The target is the cell division protein ZapA from Streptomyces.

Target sequence: MTEQPKPQTDTGTDPRPIDVAQVDEDSDWALQIRFNVPDRPEIDDRLLRLTGALNLLVREGLAENNPEARALYRAAYVLLGHQGVERTDAQAYEHVRALARVARTFAALYRRR

Starting binder sequence: SLDEKAINLLIFYLSLDLTPEERQYYIDYFKKQIKKSEKIYKKSGSPEVKYYVQIQKDILNTLKLQAKIFDN

A model of the two together, with the target as the first chain:
Amino acid sequence: MTEQPKPQTDTGTDPRPIDVAQVDEDSDWALQIRFNVPDRPEIDDRLLRLTGALNLLVREGLAENNPEARALYRAAYVLLGHQGVERTDAQAYEHVRALARVARTFAALYRRR
Amino acid sequence: SLDEKAINLLIFYLSLDLTPEERQYYIDYFKKQIKKSEKIYKKSGSPEVKYYVQIQKDILNTLKLQAKIFDN
């Protein structure tokens, strides 16, 4: 009787799928044409999710060796770098819209990997 | 800063909801603008014009990337 269980190998990371459907939903919300600045708590919720998703997408290295993506990565790092300046509601809204624009391009890259 | 103005301009063009034909129009447009701006730089030597040329190249490269992703 020859029975040998295969040793379990830990390959290091447990990659969770990045929720690019949520990125698209938050981006569609942020980029909707509006006549007023939305409520700040909703801006902050969308900002938190988009910032987190963009951090994960950048760390994936999807196109980091593509010279055509150089400016896209620069935009992402600037937005993620956060200037540390307190934002008015209007400034927070502009920031979440900028994040949305960059994040949706990274989400499309993620879908095509 | 100048980097922030460049990033805002890049982000603006990234956000356009372009058809493949519209995206190709902007690609062609920026190719022409880069040639024009490079001629101005060669005559003036202006660091501001050189920076503007680089911004236009960054926008063009991003549009080309989007064409590969979205326009197939």

All structures and binding changes described here are computed predictions, not laboratory measurements.

The first candidate makes two swaps in the binder, L18P and N61L. Leu18, in a loop, has no stable contact with ZapA, while Asn61, in helix 3, rests against the target's Glu68. Predicted affinity rises sharply, and this becomes the parent sequence on which further swaps are made. Pro18 grazes ZapA's Arg101, and Leu61 meets its Ala71. The binder also shifts, bringing its Ile7 against the target's His82 and its Leu10 against Ala75 and Leu79. The new seating may explain the gain, but neither swap can be credited alone.

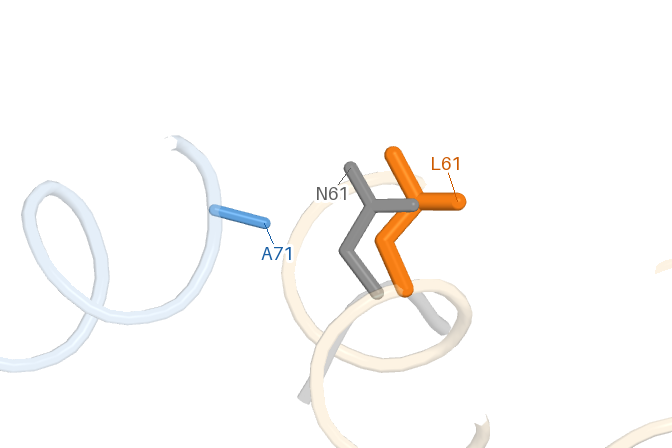
N61L beside ZapA's Ala71, with the old binder overlaid on the new pose; in close-ups the old side chain is gray, the new one orange and target residues blue. In every panel, a dashed line is a polar contact in that particular model; the discussion ignores those that don't recur across predictions.

L14D changes a helix 1 leucine that lies against ZapA's Ala98 and hydrogen-bonds through the backbone to Arg101. The swap is predicted to destabilize the complex severely. Asp14 keeps the backbone bond and touches Arg101, but the Ala98 contact is gone and the binder shifts. Even with an arginine nearby, a charged group is probably a poor substitute for nonpolar packing here.

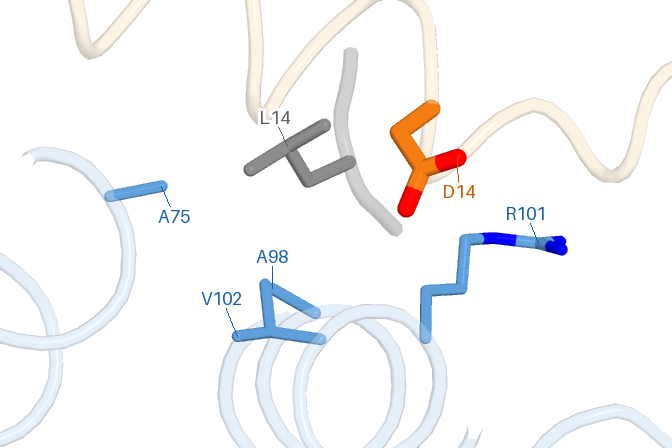
L14D with ZapA's Ala75, Ala98, Arg101 and Val102.

The next candidate pairs S15Q with D58W. Ser15 contacts ZapA's Glu94 and Ala98 and makes a backbone hydrogen bond to Arg97; Asp58 sits against its Ala71 and forms a salt bridge with Arg74. Predicted affinity falls steeply. In a shifted pose, Gln15 only brushes Arg101, and Trp58 touches Ala71 without the salt bridge. Either the added bulk or the lost polar contacts could be responsible.

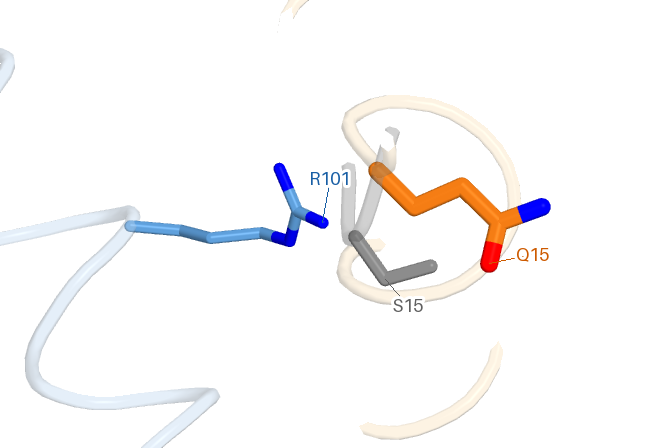
S15Q near ZapA's Arg101, with the old binder overlaid on the new pose.

I7L and F12I both alter helix 1, where Ile7 nestles against the target's Val78 and His82 and Phe12 skims its Glu94. The predicted effect is strongly negative. Leu7 hardly reaches Val78, and Ile12 has no lasting contact. The lost packing at position 7 is a plausible cause, though the swaps are not tested separately.

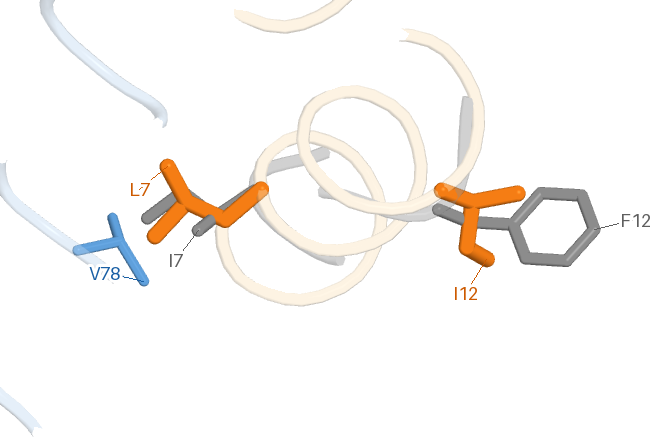
I7L and F12I with ZapA's Val78, the old binder overlaid on the new pose.

I11L changes an isoleucine that contacts ZapA's His82 and Glu94. It is predicted to be very harmful. Leu11 meets the target's Leu79 instead, and the binder shifts, pulling its Ile7 off His82 and its Leu10 off Ala75 and Leu79. Isoleucine and leucine are the same size but branch at different carbons, so this site appears to select for shape as well as hydrophobicity.

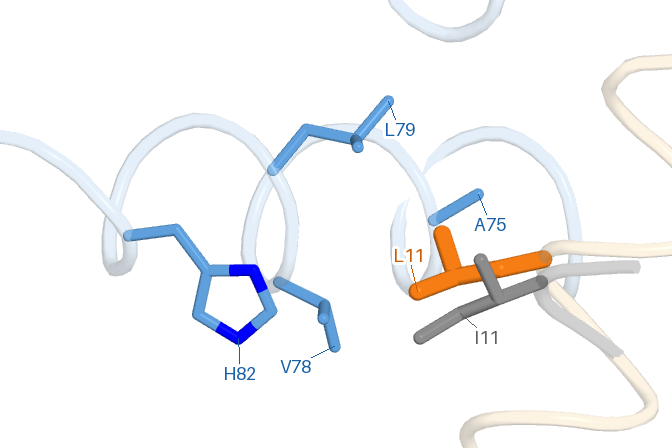
I11L with ZapA's Ala75, Val78, Leu79 and His82, the old binder overlaid on the new pose.

In helix 3, T62I replaces a threonine that only just reaches the target's Ala71, Leu72 and Ala75. Predicted affinity increases, and the swap joins the parent sequence. Ile62 sits firmly against Ala71 and Leu72, and the binder's Leu14 gains a contact with ZapA's Val102. Isoleucine keeps threonine's branching but trades the hydroxyl for extra hydrocarbon, which probably fills this nonpolar patch better.

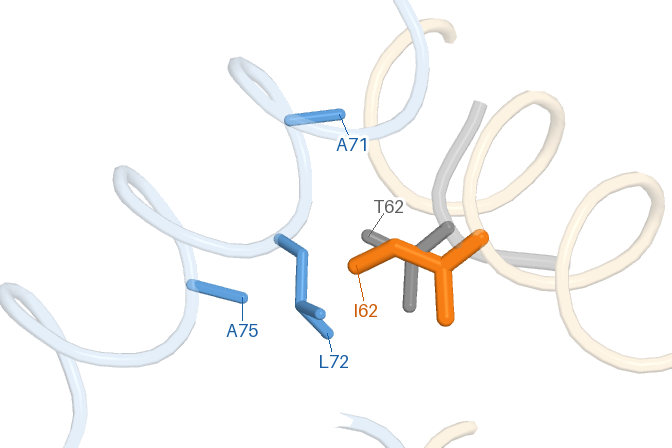
T62I with ZapA's Ala71, Leu72 and Ala75.

D58L and K68Y replace two charged binder residues: Asp58, salt-bridged to ZapA's Arg74, and Lys68, salt-bridged to its Glu68. Predicted affinity decreases greatly. Leu58 contacts the target's Ala71, Arg74 and Ala75, while Tyr68 just grazes Arg112. The added nonpolar contact seems not to repay the loss of both bridges, although their separate worth is unknown.

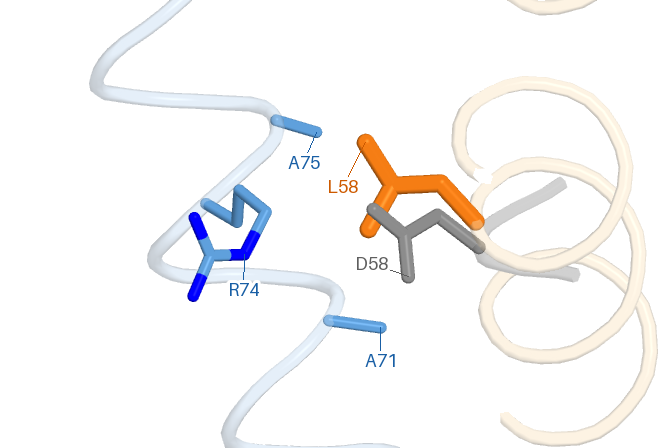
D58L with ZapA's Ala71, Arg74 and Ala75.

Y13L changes a helix 1 residue whose link to ZapA is a backbone hydrogen bond with Arg101. The swap is predicted to be harmless but brings no gain, so the parent keeps tyrosine. Leu13 makes the same bond, which suggests that the aromatic ring contributes little.

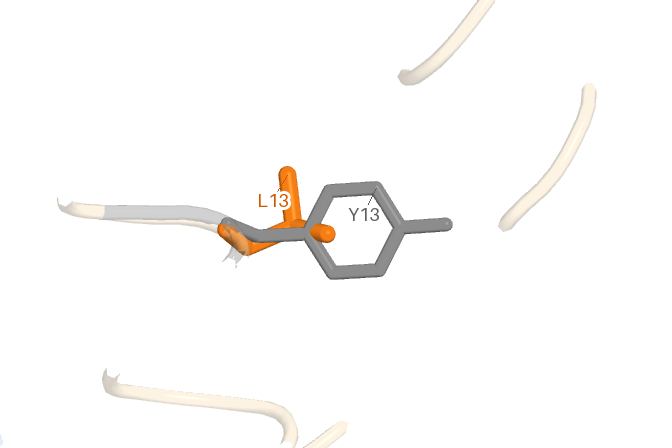
Y13L, with no target residue close enough to be drawn.

P18L restores the starting leucine in place of the loop proline, which now leans on the target's Arg101. Predicted affinity is about the same, and Pro18 stays. Leu18 makes no stable contact, but the binder's Asp17 gains salt bridges to ZapA's Arg97 and Arg101, perhaps compensating. Proline appears dispensable in this background.

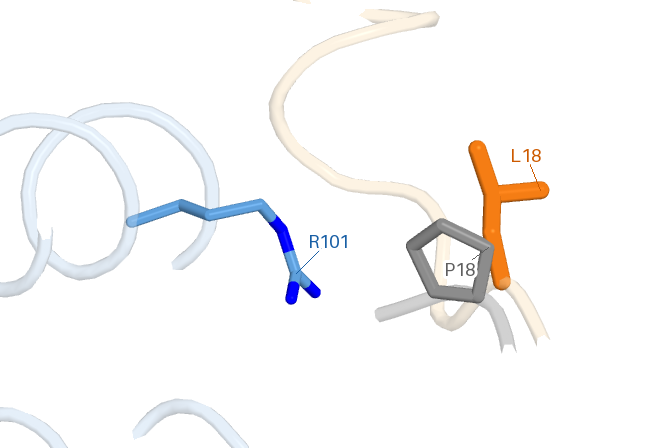
P18L beside ZapA's Arg101.

L65R puts a positive charge in place of a helix 3 leucine that lies against ZapA's Glu68, Leu72 and Thr105. The predicted effect is negative. Arg65 forms salt bridges with the target's Glu64 and Glu68, but gives up Leu72 and Thr105 and comes close to the like-charged Arg112. Lost packing and repulsion probably outweigh the new bridges.

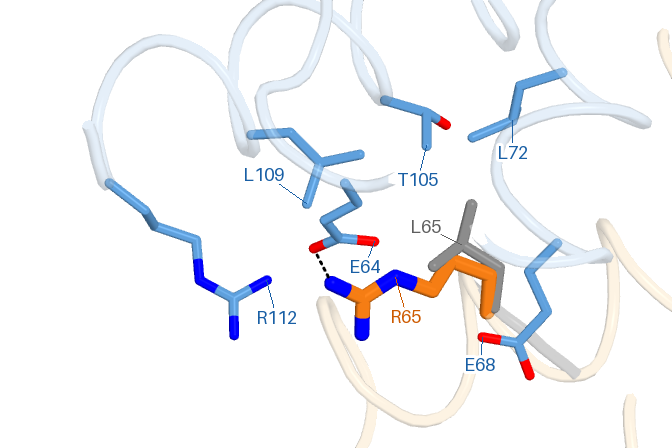
L65R with ZapA's Glu64, Glu68, Leu72, Thr105, Leu109 and Arg112.

Another candidate combines L61K and I62Y. Leu61 covers the target's Pro67, Glu68 and Ala71, and Ile62 contacts its Ala71 and Leu72. Together the swaps are predicted to destabilize the complex greatly. Lys61 makes only glancing contacts, and Tyr62 keeps Leu72 but loses Ala71. The ring may be too large for its site, though the lysine could share the blame.

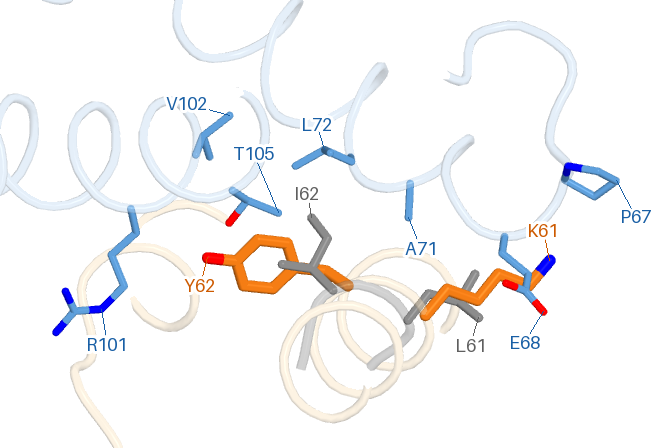
L61K and I62Y with ZapA's Pro67, Glu68, Ala71, Leu72, Arg101, Val102 and Thr105.

Near the binder's C-terminus, I69Q replaces an isoleucine resting on ZapA's Leu109. Predicted affinity falls. Gln69 turns to the target's Arg112, touching it and making a backbone hydrogen bond, but leaves Leu109. The nonpolar pairing seems to be worth more than these new contacts.

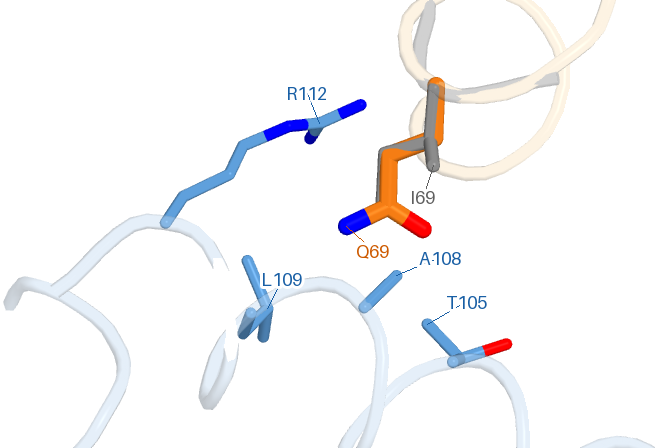
I69Q with ZapA's Thr105, Ala108, Leu109 and Arg112.

Q66E changes a helix 3 glutamine that hydrogen-bonds to the target's Arg101 and Thr105. The swap is predicted to be helpful and enters the parent sequence. Glu66 still lies against Arg101 and now forms a salt bridge with it, although the Thr105 bond is lost. Glutamate is nearly the same shape as glutamine, so it likely adds charge attraction without needing more room.

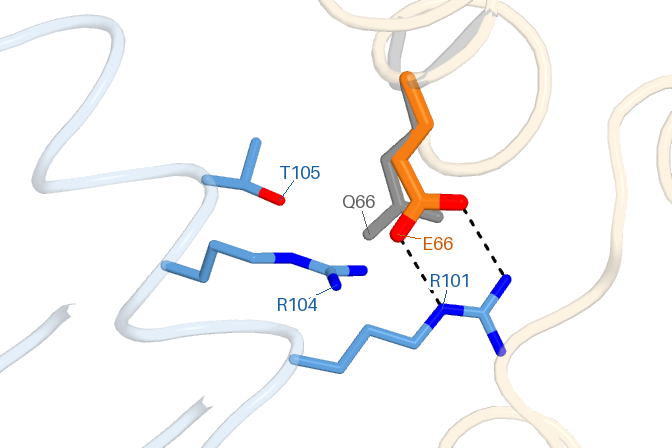
Q66E with ZapA's Arg101, Arg104 and Thr105.

D28K comes together with L61N. Asp28, in helix 2, has no stable target contact, while Leu61 spans ZapA's Pro67, Glu68 and Ala71. Predicted affinity hardly moves, and the parent is unchanged. Lys28 also makes no lasting contact, and Asn61 touches only Glu68. Leucine's broader packing thus seems unnecessary by this stage, unless Lys28 offsets its loss. Both swaps from the first candidate have now been reversed, in separate candidates, at no clear cost, so the source of that early gain remains unresolved.

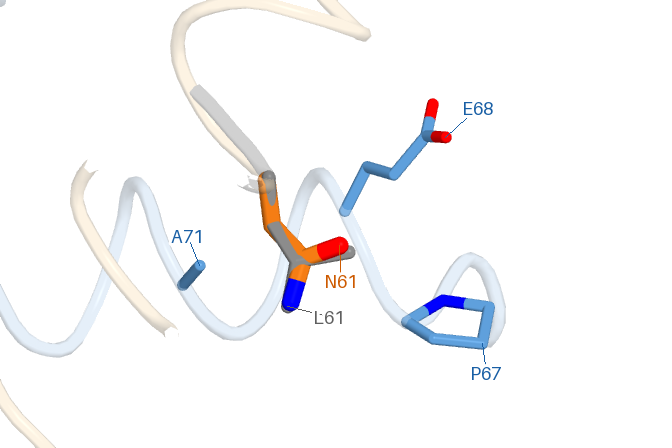
L61N with ZapA's Pro67, Glu68 and Ala71.

L16K replaces a leucine at the end of helix 1 that lightly brushes the target's Arg97 and Arg101. The predicted effect is neutral, and the swap is not kept. Lys16 makes a backbone hydrogen bond to Arg101. Its charge probably stays far enough from the arginines to matter little.

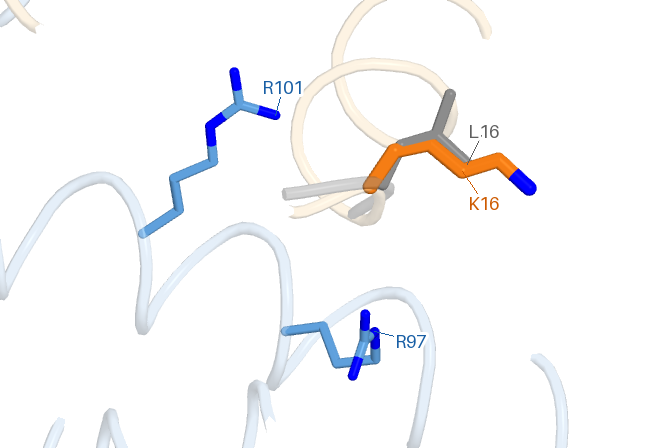
L16K with ZapA's Arg97 and Arg101.

K64A shortens a helix 3 lysine that scarcely touches ZapA's Glu68. Predicted affinity holds steady, and the parent retains lysine. Ala64 makes the same faint contact, so the long charged side chain was probably adding little.

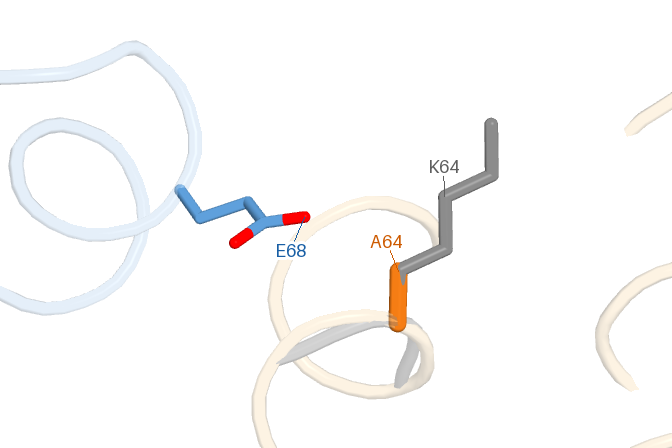
K64A beside ZapA's Glu68.

L10I changes a helix 1 leucine lying across the target's Ala75 and Val78. The swap is predicted to be harmless, with no gain to carry forward. Ile10 keeps Ala75 and loses Val78. This site appears less particular about branching than position 11.

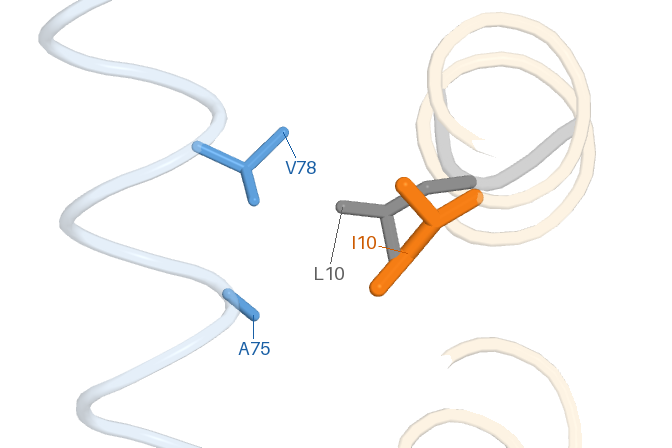
L10I with ZapA's Ala75 and Val78.

E4I and S15P lie toward opposite ends of helix 1. Glu4 grazes ZapA's His82, while Ser15 contacts its Glu94 and makes a backbone hydrogen bond to Arg97. Predicted affinity decreases sharply. Ile4 settles against His82, but Pro15 only skims Arg101, and the binder shifts, its Ile7 and Leu10 losing target contacts. Proline cannot donate a backbone hydrogen bond and may distort the helix, though a role for Ile4 cannot be excluded.

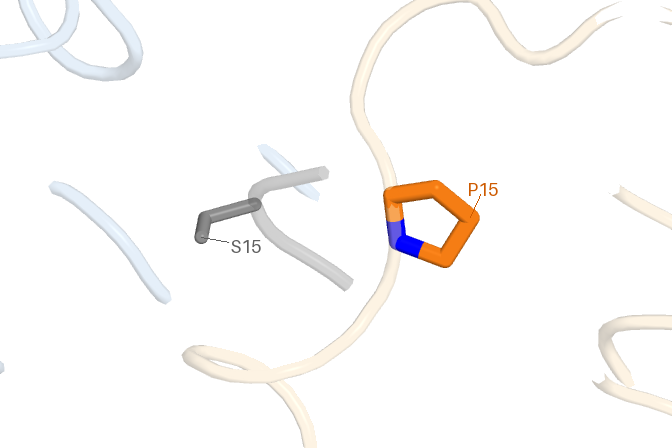
S15P, with the old binder overlaid on the new pose and no target residue close enough to be drawn.

The best design overall carries L18P, N61L, T62I and Q66E. Its predicted affinity is far above that of the starting binder, and its interface is modelled with confidence.

Final binder sequence: SLDEKAINLLIFYLSLDPTPEERQYYIDYFKKQIKKSEKIYKKSGSPEVKYYVQIQKDILLILKLEAKIFDN

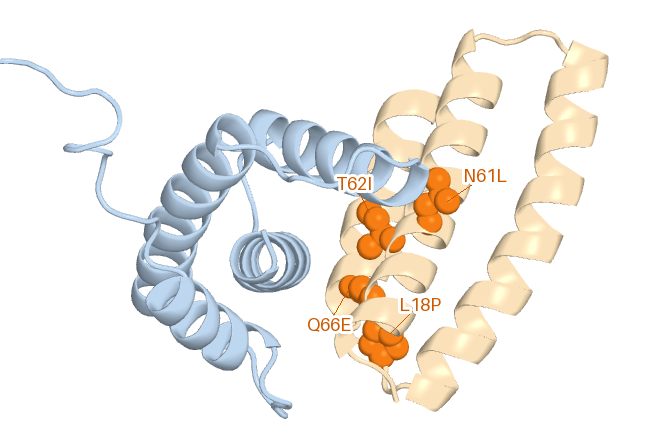
The whole final complex, with ZapA pale blue, the binder pale orange and the side chains that differ from the start as orange spheres.

The predictions favor a binder that lays well-fitted nonpolar side chains from helices 1 and 3 against ZapA's helices. In helix 1, they favor isoleucine at 11, near the target's Leu79, Glu94 and His95, and leucine at 14, against its Ala98. Ile7, on ZapA's Val78 and His82, is probably worth keeping, while binder position 10 accepts leucine or isoleucine. In helix 3, they favor isoleucine at 62 for the target's Ala71 and Leu72, leucine at 65 for its Leu72 and Thr105, and isoleucine at 69 for its Leu109.

Charge is favored where it finds a partner without displacing that packing, most clearly binder Glu66 with ZapA's Arg101. The binder's Asp58 and Lys68, paired with the target's Arg74 and Glu68, and its small Ser15 also look worth preserving, though each was changed only alongside another swap. Binder positions 13, 16, 18 and 64 tolerate the alternatives tried, as do 28 and 61 when changed together to lysine and asparagine. The predictions argue against charged or polar replacements at 14, 65 and 69, against leucine at 11 and, less certainly, against glutamine or proline at 15 and bulky aromatic rings at 58 and 62.